A tryptophan on a β strand, with phenylalanine, histidine and methionine side chains for company, marks the site considered here. The target is a WYL domain-containing protein from the Patescibacteria group, and the sequence may represent just one of its domains.

Target sequence: MNPVLIETIRKAVEARRPISFEYEKEGKVCGERIGNPHVVFAGKTRDGIPRVWIHVVQTGGVSDTLDDFPEWRMFIGEFIRNVVVLEDERQFEVFDGYNPDSHIYTGTEILAKI

The starting design, a 73-residue minibinder: GEEELRELFERIYRLYQSGDPAALAEMERVFAEFAPLFKRLIATASPEQAERLEKLYREARQMVQAYKAFDDD

This is the structural model for those sequences.
């Protein structure tokens, strides 16, 4: 995992700044994604592989699904590329329904959250 | 009604907790039953009931999405 990339996203979470990024993973559409990162958390896969995940409210860009934005998405940090913190954009509002105690974070280490 | 929705939620949660890669398909099948029931219940829900139902819906949806991400290797 690229520690500079993780730190960049962690800062964006804490500052509530949107990010632009690309997601380079087999089977996923290429292109720019825009979103509001809410949580960065770490754990292991079923096979014991260390992973960092980022829980983002995607607001724009490409998607493999036809769901409308804004929408919660989970990204594997190892496959994130070209992160740009959108400093000129307004601070994003915490997305309605955000639950920092959600079942999805059980057994993980929170690296940053709103 | 709401009891049936909670039973489906509990089933999604148990599948989520299992950690089994094969559970994703079953979670998606259960969610496909869960979502229409939620829509029917929310249509006539009191404000108090609507709040509980929406919380269940958000958590169930997020569990399915997260499971895809965890199992995405």
């Amino acid at each position: 995992m690229n520690p500079v990339l993780i730190e960049t996203i962690r800062k964006a979470v804490e500052a509530r700044r949107p990010i632009s990024f690309e997601y380079e993973k087999e089977g996923k559409v290429c292109g720019e994604r825009i979103g509001n990162p809410h949580v960065v958390f770490a754990g292991k896969t079923r096979d014991g592989i260390p992973r960092v995940w980022i829980h983002v409210v995607q607001t724009g860009g490409v998607s493999d699904t036809l769901d409308d934005f804004p929408e919660w998405r989970m990204f594997i940090g190892e496959f994130i590329r070209n992160v740009v913190v959108l400093e000129d954009e307004r601070q994003f509002e915490v997305f309605d329904g955000y639950n920092p105690d959600s079942h999805i974070y059980t057994g993980t280490e929170i690296l940053a959250k709103i | 009604g709401e009891e049936e929705l909670r039973e489906l939620f509990e089933r999604i949660y148990r599948l989520y907790q299992s950690g089994d890669p094969a559970a994703l398909a079953e979670m998606e099948r259960v969610f496909a039953e869960f979502a229409p029931l939620f829509k029917r219940l929310i249509a006539t829900a009191s404000p108090e009931q609507a709040e509980r139902l929406e919380k269940l819906y958000r958590e169930a949806r997020q569990m399915v999405q997260a499971y895809k991400a965890f199992d995405d290797d």

Every structure and binding outcome described here is computed rather than measured. All substitutions are in the binder. Each mutant is built from, and compared with, the incumbent, meaning the best design up to that point. The first incumbent is the starting design, which cannot be placed on the target with any confidence.

## What does Y67R do?

Y67R leaves predicted binding unchanged. It replaces an aromatic side chain in the binder's third helix with a long, positively charged one. Neither version has a dependable position on the target, so there are no contacts to compare, and the starting design remains the incumbent.

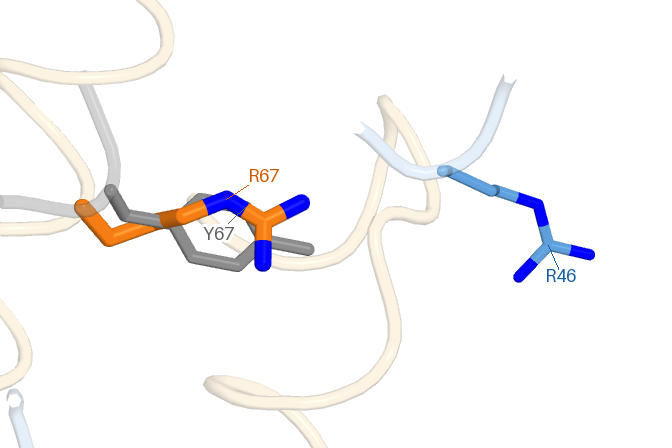
Y67R beside target Arg46, with the old side chain in gray, the new one in orange and target residues in blue. Throughout, dashed lines are the polar contacts of just the one model drawn; the text counts only contacts that most of the models share.

## What happens with D73F?

The D73F mutant ranks about level with the incumbent. The binder's last residue, in the tail beyond the third helix, goes from a small acid to a hydrophobic ring. Its placement on the target stays uncertain, and Asp73 is retained.

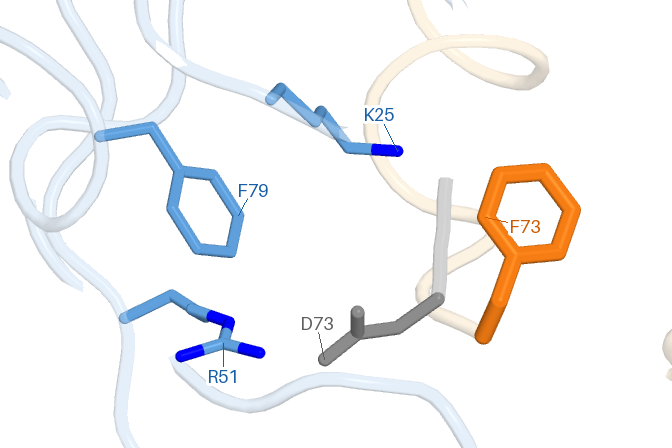
D73F with target Lys25, Arg51 and Phe79.

## How does R58H fare?

With R58H, predicted binding is improved. The binder now takes up a defined position, with His58, in the third helix, resting against Gly97 in a target loop. Glycine has no side chain, so a compact ring may lie against its backbone more comfortably than a long, charged arginine, although the earlier design offers no reliable contacts for comparison. This mutant becomes the incumbent.

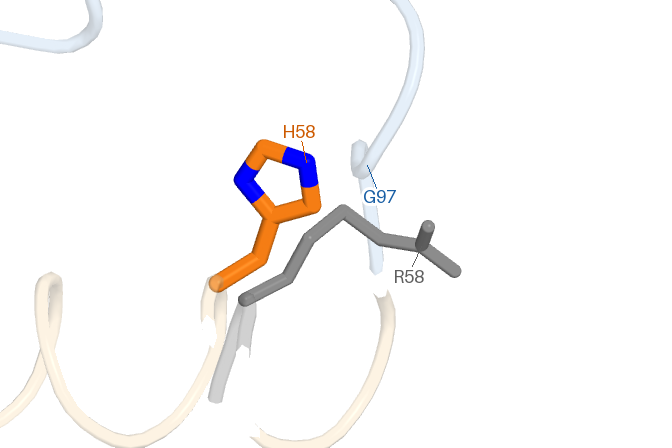
R58H next to target Gly97.

## What about E59K with Q65I?

Together, E59K and Q65I rank far lower, and the binder loses its defined position. Both sit in the third helix. In the incumbent, Glu59 lies against target Ser102 and His103 and hydrogen-bonds to both, including the His103 backbone, while Gln65 only grazes target Glu71, Trp72 and Arg73.

Lysine reverses the charge and cannot accept hydrogen bonds as a carboxylate does. That makes E59K the likelier cause, but the pair does not prove it. Both substitutions are dropped.

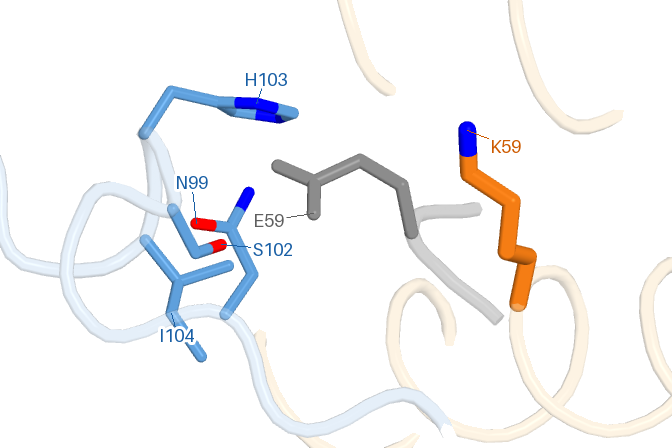
E59K among target Asn99, Ser102, His103 and Ile104.

## What comes of P21K with E59Q?

Predicted binding is sharply reduced by P21K and E59Q, and no reliable placement survives. Pro21, in the binder's second helix, touches target Arg46 in the incumbent, so a lysine there could bring like charges together. Glutamine keeps the shape of Glu59 but removes its charge, which may weaken the hydrogen bonds to target Ser102 and His103. Either could be responsible, and neither is kept.

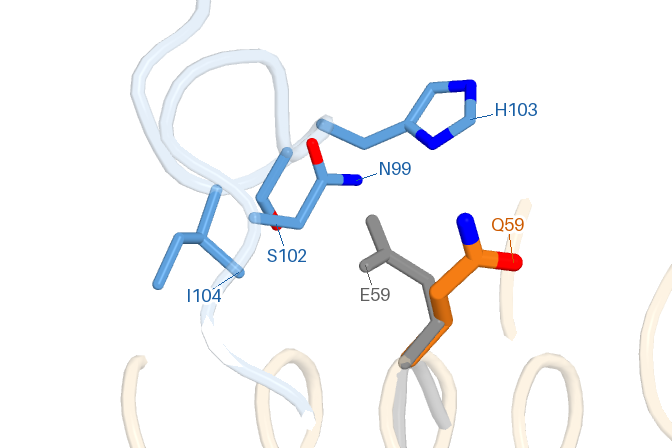
E59Q laid onto the earlier design's pose, with target Asn99, Ser102, His103 and Ile104.

## What does D71S do?

D71S ranks higher and is carried forward. At the end of the third helix, Asp71 forms a salt bridge with target Arg46, and serine replaces it with a hydrogen bond. Elsewhere, binder His58 gains contact with target Asp96, and binder Gln62 hydrogen-bonds to the backbone of target Gly97. Binder Tyr16 loses its hydrogen bond to the target Ile104 backbone, and binder Pro21 leaves Arg46.

Giving up a salt bridge does not itself explain a gain. The wider changes suggest that the binder settles slightly differently once this acid is gone.

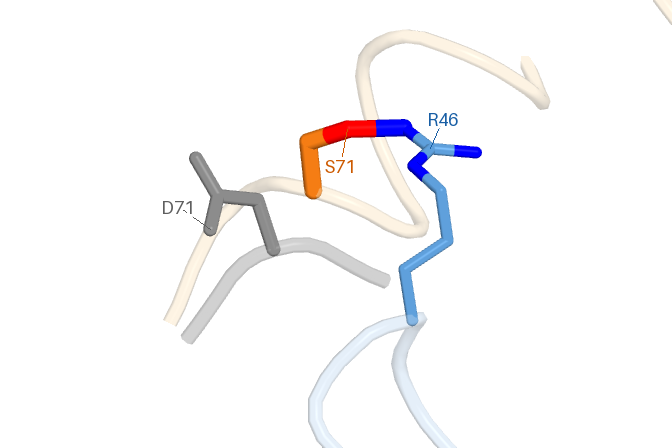
D71S beside target Arg46.

## How do Y13V and A66Y fare together?

The mutant carrying Y13V and A66Y ranks far lower and can no longer be placed with confidence. In the incumbent, Tyr13 in the first helix leans on target His103, and Ala66 in the third sits against target Ile104. Valine may be too short to reach the histidine, and tyrosine may be too large for the space alanine occupies. The two effects cannot be separated, and the incumbent stands.

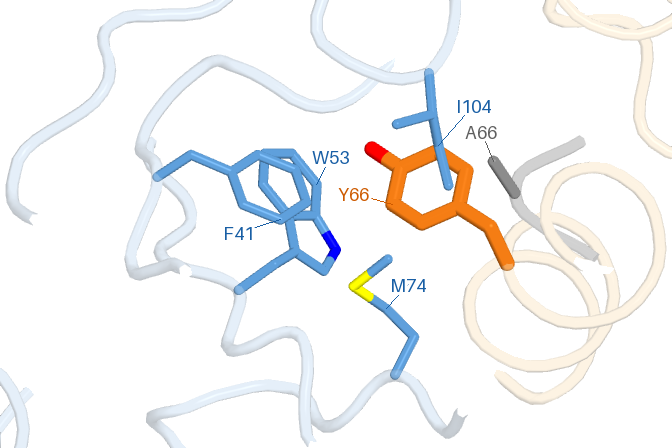
A66Y with target Phe41, Trp53, Met74 and Ile104.

## What happens with R61W and Y67L?

R61W and Y67L greatly reduce predicted binding, leaving the binder's position uncertain. Both alter the third helix. Arg61 forms a salt bridge with target Glu71, which tryptophan cannot replace. Tyr67 lies against target Arg46 and hydrogen-bonds to it through its own backbone; leucine keeps that backbone but lacks a flat ring for the arginine to rest on. Either loss could matter, and both original residues stay.

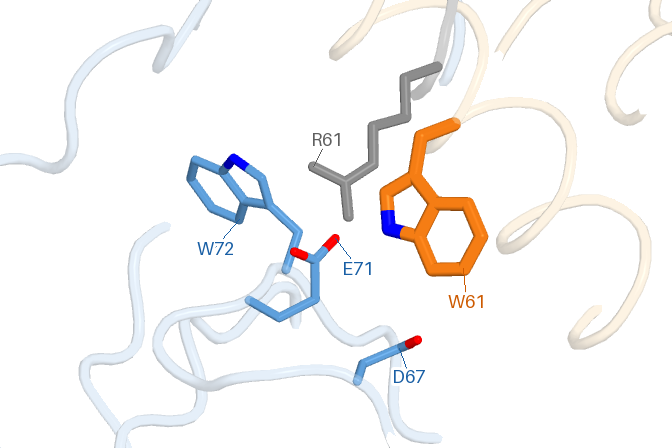
R61W near target Asp67, Glu71 and Trp72.

## What about D72E?

Predicted binding is improved with D72E, which joins the incumbent. In the binder's tail, Asp72 forms a salt bridge with target Lys25. Glutamate carries the same charge on a longer side chain, yet only brushes target Lys25, Lys28 and Thr45. These contacts do not account for the gain.

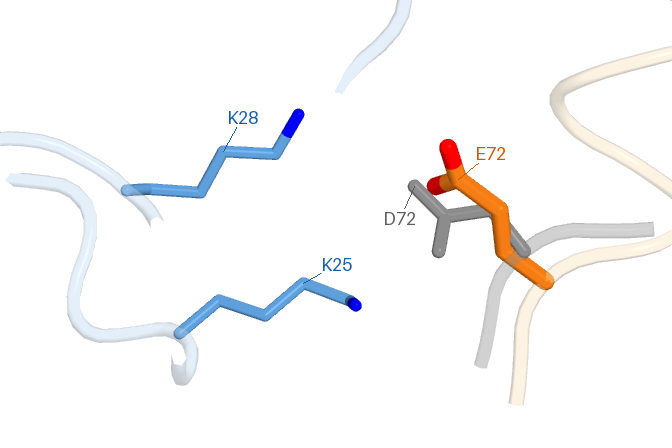
D72E with target Lys25 and Lys28.

## What comes of E7R with L56M?

E7R and L56M make no real difference to the ranking. One reverses a charge in the first helix, and the other exchanges hydrophobic side chains in the third. Neither position holds a lasting contact with the target before or after, which probably explains the indifference. The incumbent is unchanged.

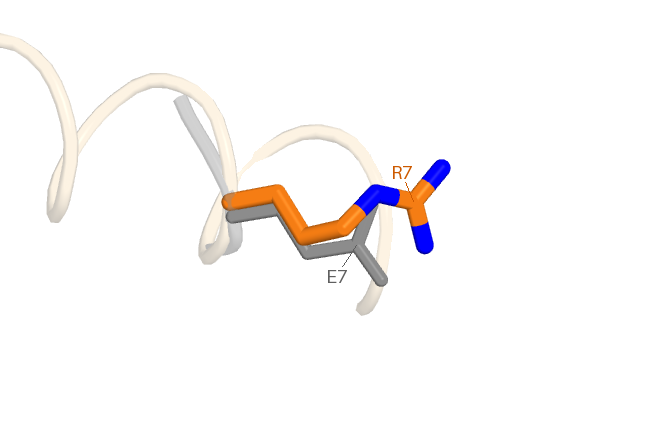
E7R, with no target residue close enough to be drawn.

## What does F70Q do?

F70Q ranks lower and is set aside. Near the end of the third helix, Phe70 nestles against target Phe41, Trp53 and Met74, while its backbone hydrogen-bonds to that of target Arg46. Glutamine keeps the backbone bond and the Trp53 contact, and adds another hydrogen bond to Arg46, but it loses Phe41 and Met74. A polar amide seems a poor substitute for a ring on this hydrophobic patch, even with the extra bond.

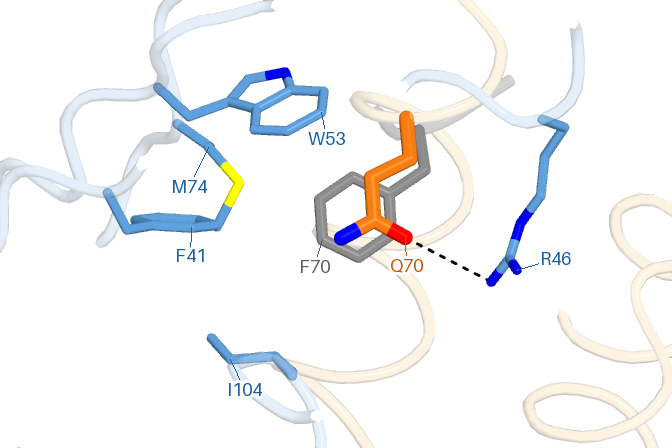
F70Q among target Phe41, Arg46, Trp53, Met74 and Ile104.

## How does Q62H fare?

The Q62H mutant ranks higher and takes over as incumbent. Gln62, in the third helix, contacts target His55 and Ile104 and hydrogen-bonds to the backbone of target Gly97. Histidine preserves all of this and also reaches target Trp72. The likely advantage is that its ring offers a flat surface to aromatic neighbours while still supplying a hydrogen bond.

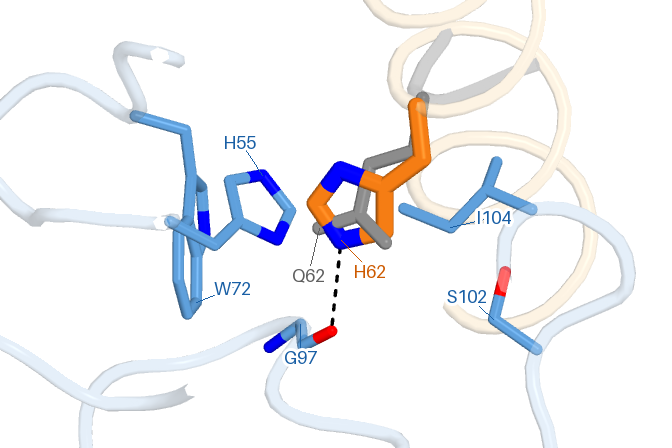
Q62H with target His55, Trp72, Gly97, Ser102 and Ile104.

## What happens with A66W?

A66W brings a large drop in predicted binding. Ala66 fits against target Met74 and Ile104, and tryptophan extends further, to target Phe41 and Trp53. Its neighbours in the binder pay for this: Phe70 loses Phe41 and moves against target Thr45 and Arg46, Ala69 loses Met74, and Tyr67 loses its side-on contact with Arg46. A new salt bridge between binder Asp73 and target Arg51 does not rescue the mutant.

The bulky ring appears to take space that Phe70 needs, and crowding would also fit the earlier result with Tyr66. Alanine stays.

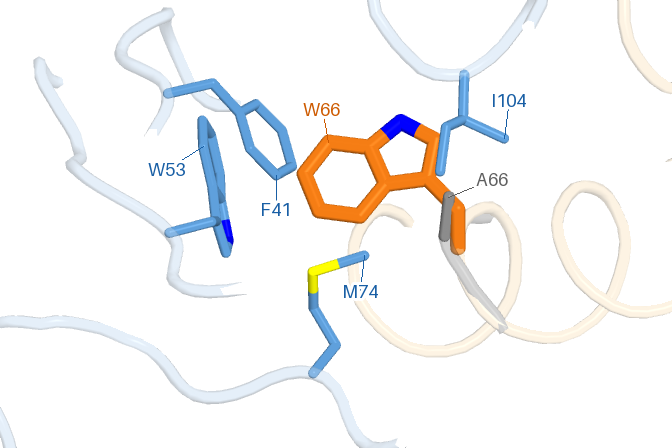
A66W against target Phe41, Trp53, Met74 and Ile104.

## What about F70Y?

Predicted binding is essentially unchanged by F70Y. Tyrosine keeps the contacts that Phe70 makes in this incumbent, with target Phe41 and Trp53 and the backbone of Arg46. It also touches target Met74 and hydrogen-bonds to the target Ile104 backbone. Taken with F70Q, this suggests that the aromatic ring is what counts, and an added hydrogen bond is worth little here. Phe70 is retained.

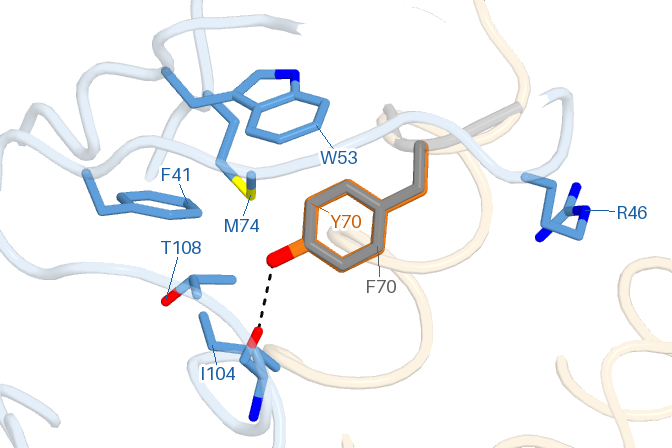
F70Y with target Phe41, Arg46, Trp53, Met74, Ile104 and Thr108.

## What does D73I do?

D73I ranks about the same as the incumbent. Binder Asp73 sits close to target Asp47, an unfavourable meeting of negative charges. Isoleucine removes that but finds no stable contact of its own, and binder Met63 loses touch with target His103. Removing the charge is apparently not enough by itself, and the substitution is not adopted.

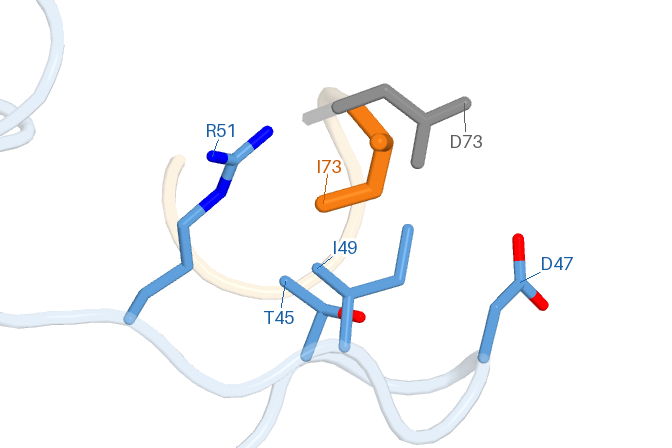
D73I near target Thr45, Asp47, Ile49 and Arg51.

## How does S71Q fare?

With S71Q, the ranking holds about steady. Glutamine gives up the hydrogen bond from Ser71 to target Arg46 and makes no lasting contact, while binder Tyr67 also slips off Arg46. The serine's bond therefore looks dispensable, and the earlier gain at this position may owe more to removing aspartate. Ser71 stays.

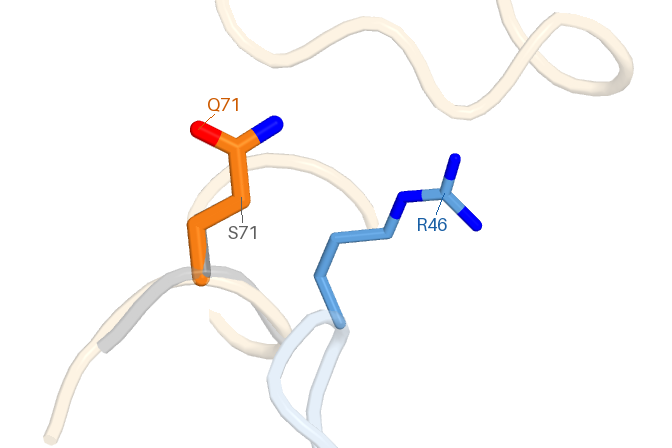
S71Q beside target Arg46.

## What comes of Y13L with D73N?

Y13L and D73N together improve predicted binding, and both are carried forward. Leu13 rests against target His103, as tyrosine does. Asn73 replaces the repulsion from target Asp47 with hydrogen bonds to Asp47 and Thr45, lies against target Ile49, and bonds to target Arg51 through its own backbone. Elsewhere, binder Phe70 regains target Met74, and binder Glu59 trades close packing against His103 for a hydrogen bond to it.

An amide can donate hydrogen bonds to an acid, which neither aspartate nor isoleucine offers here. That makes Asn73 an attractive explanation, but no mutant separates it from Leu13.

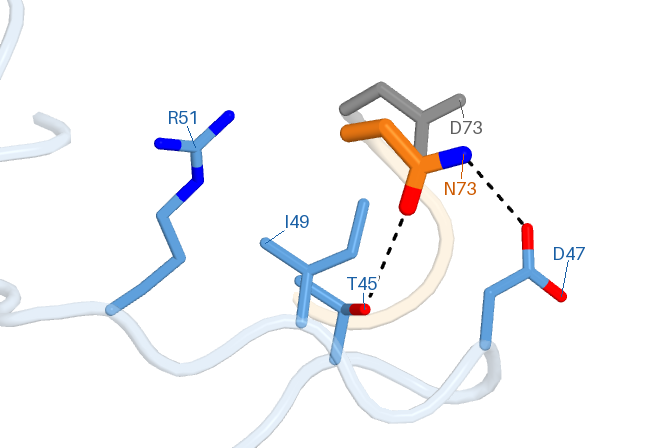
D73N with target Thr45, Asp47, Ile49 and Arg51.

## What happens with H62R?

H62R ranks far lower. Arginine keeps the contacts of His62 with target His55 and Ile104 and the hydrogen bond to the Gly97 backbone. It also touches and hydrogen-bonds to target Ser102, but it loses target Trp72. Glutamine lacks the Trp72 contact too, so a drop this large may also reflect the cost of fitting a long, charged side chain into a confined spot. His62 is kept.

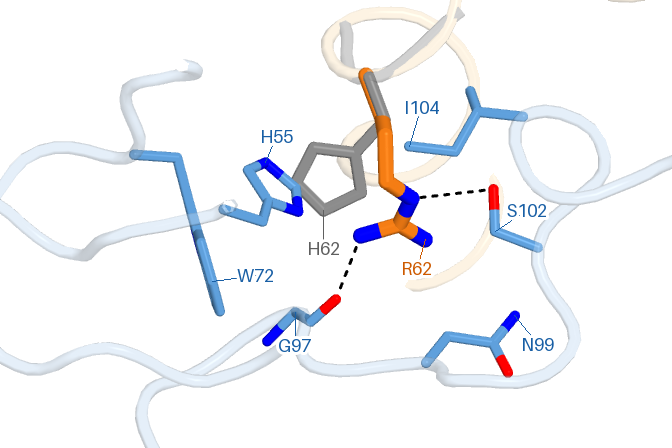
H62R among target His55, Trp72, Gly97, Asn99, Ser102 and Ile104.

## What about L13F?

L13F leaves predicted binding much as it is. Phenylalanine lies against target His103 just as leucine does, while binder Met63 loses His103 and binder Phe70 loses target Met74. This first-helix position seems to accept either a ring or a sizeable aliphatic side chain. The incumbent keeps Leu13.

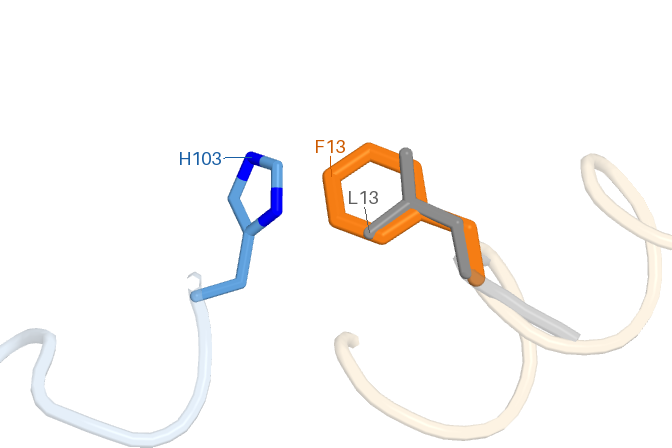
L13F beside target His103.

## What does this target want from a binder?

The best design overall carries Y13L, R58H, Q62H, D71S, D72E and D73N. It ranks far higher than the starting design, and its interface is predicted with confidence.

Final sequence: GEEELRELFERILRLYQSGDPAALAEMERVFAEFAPLFKRLIATASPEQAERLEKLYHEARHMVQAYKAFSEN

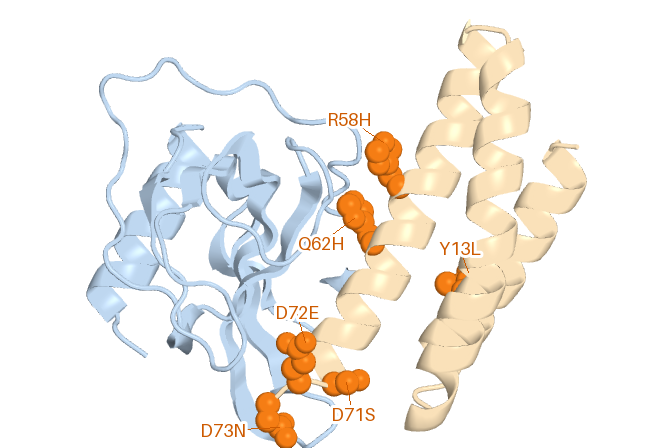
The whole final complex, with the target in pale blue, the binder in pale orange and side chains that differ from the start as orange spheres.

The predictions favor an interface carried mainly by the binder's third helix. Position 70 wants an aromatic ring, phenylalanine or tyrosine, over target Phe41, Trp53 and Met74, with its backbone bonded to Arg46. Position 66 is best left as alanine, close against target Met74 and Ile104. Histidine is preferred at 62, where it reaches target His55, Trp72 and Ile104 and bonds to the Gly97 backbone, and at 58, against target Asp96 and Gly97.

Glu59, bonded to target Ser102 and His103, Arg61, paired with target Glu71, and Tyr67, against target Arg46, are worth preserving, though the evidence for each comes from paired substitutions. Position 13 takes leucine or phenylalanine against target His103. Toward the binder's end, the predictions favor a neutral polar residue at 71, glutamate at 72 and, more tentatively, asparagine at 73 beside target Thr45 and Asp47.

They disfavor a bulky ring at 66, arginine at 62 and an amide in place of the ring at 70. Each of the single substitutions at those positions that ranks lower adds new contacts, so a new contact is best judged by what it displaces.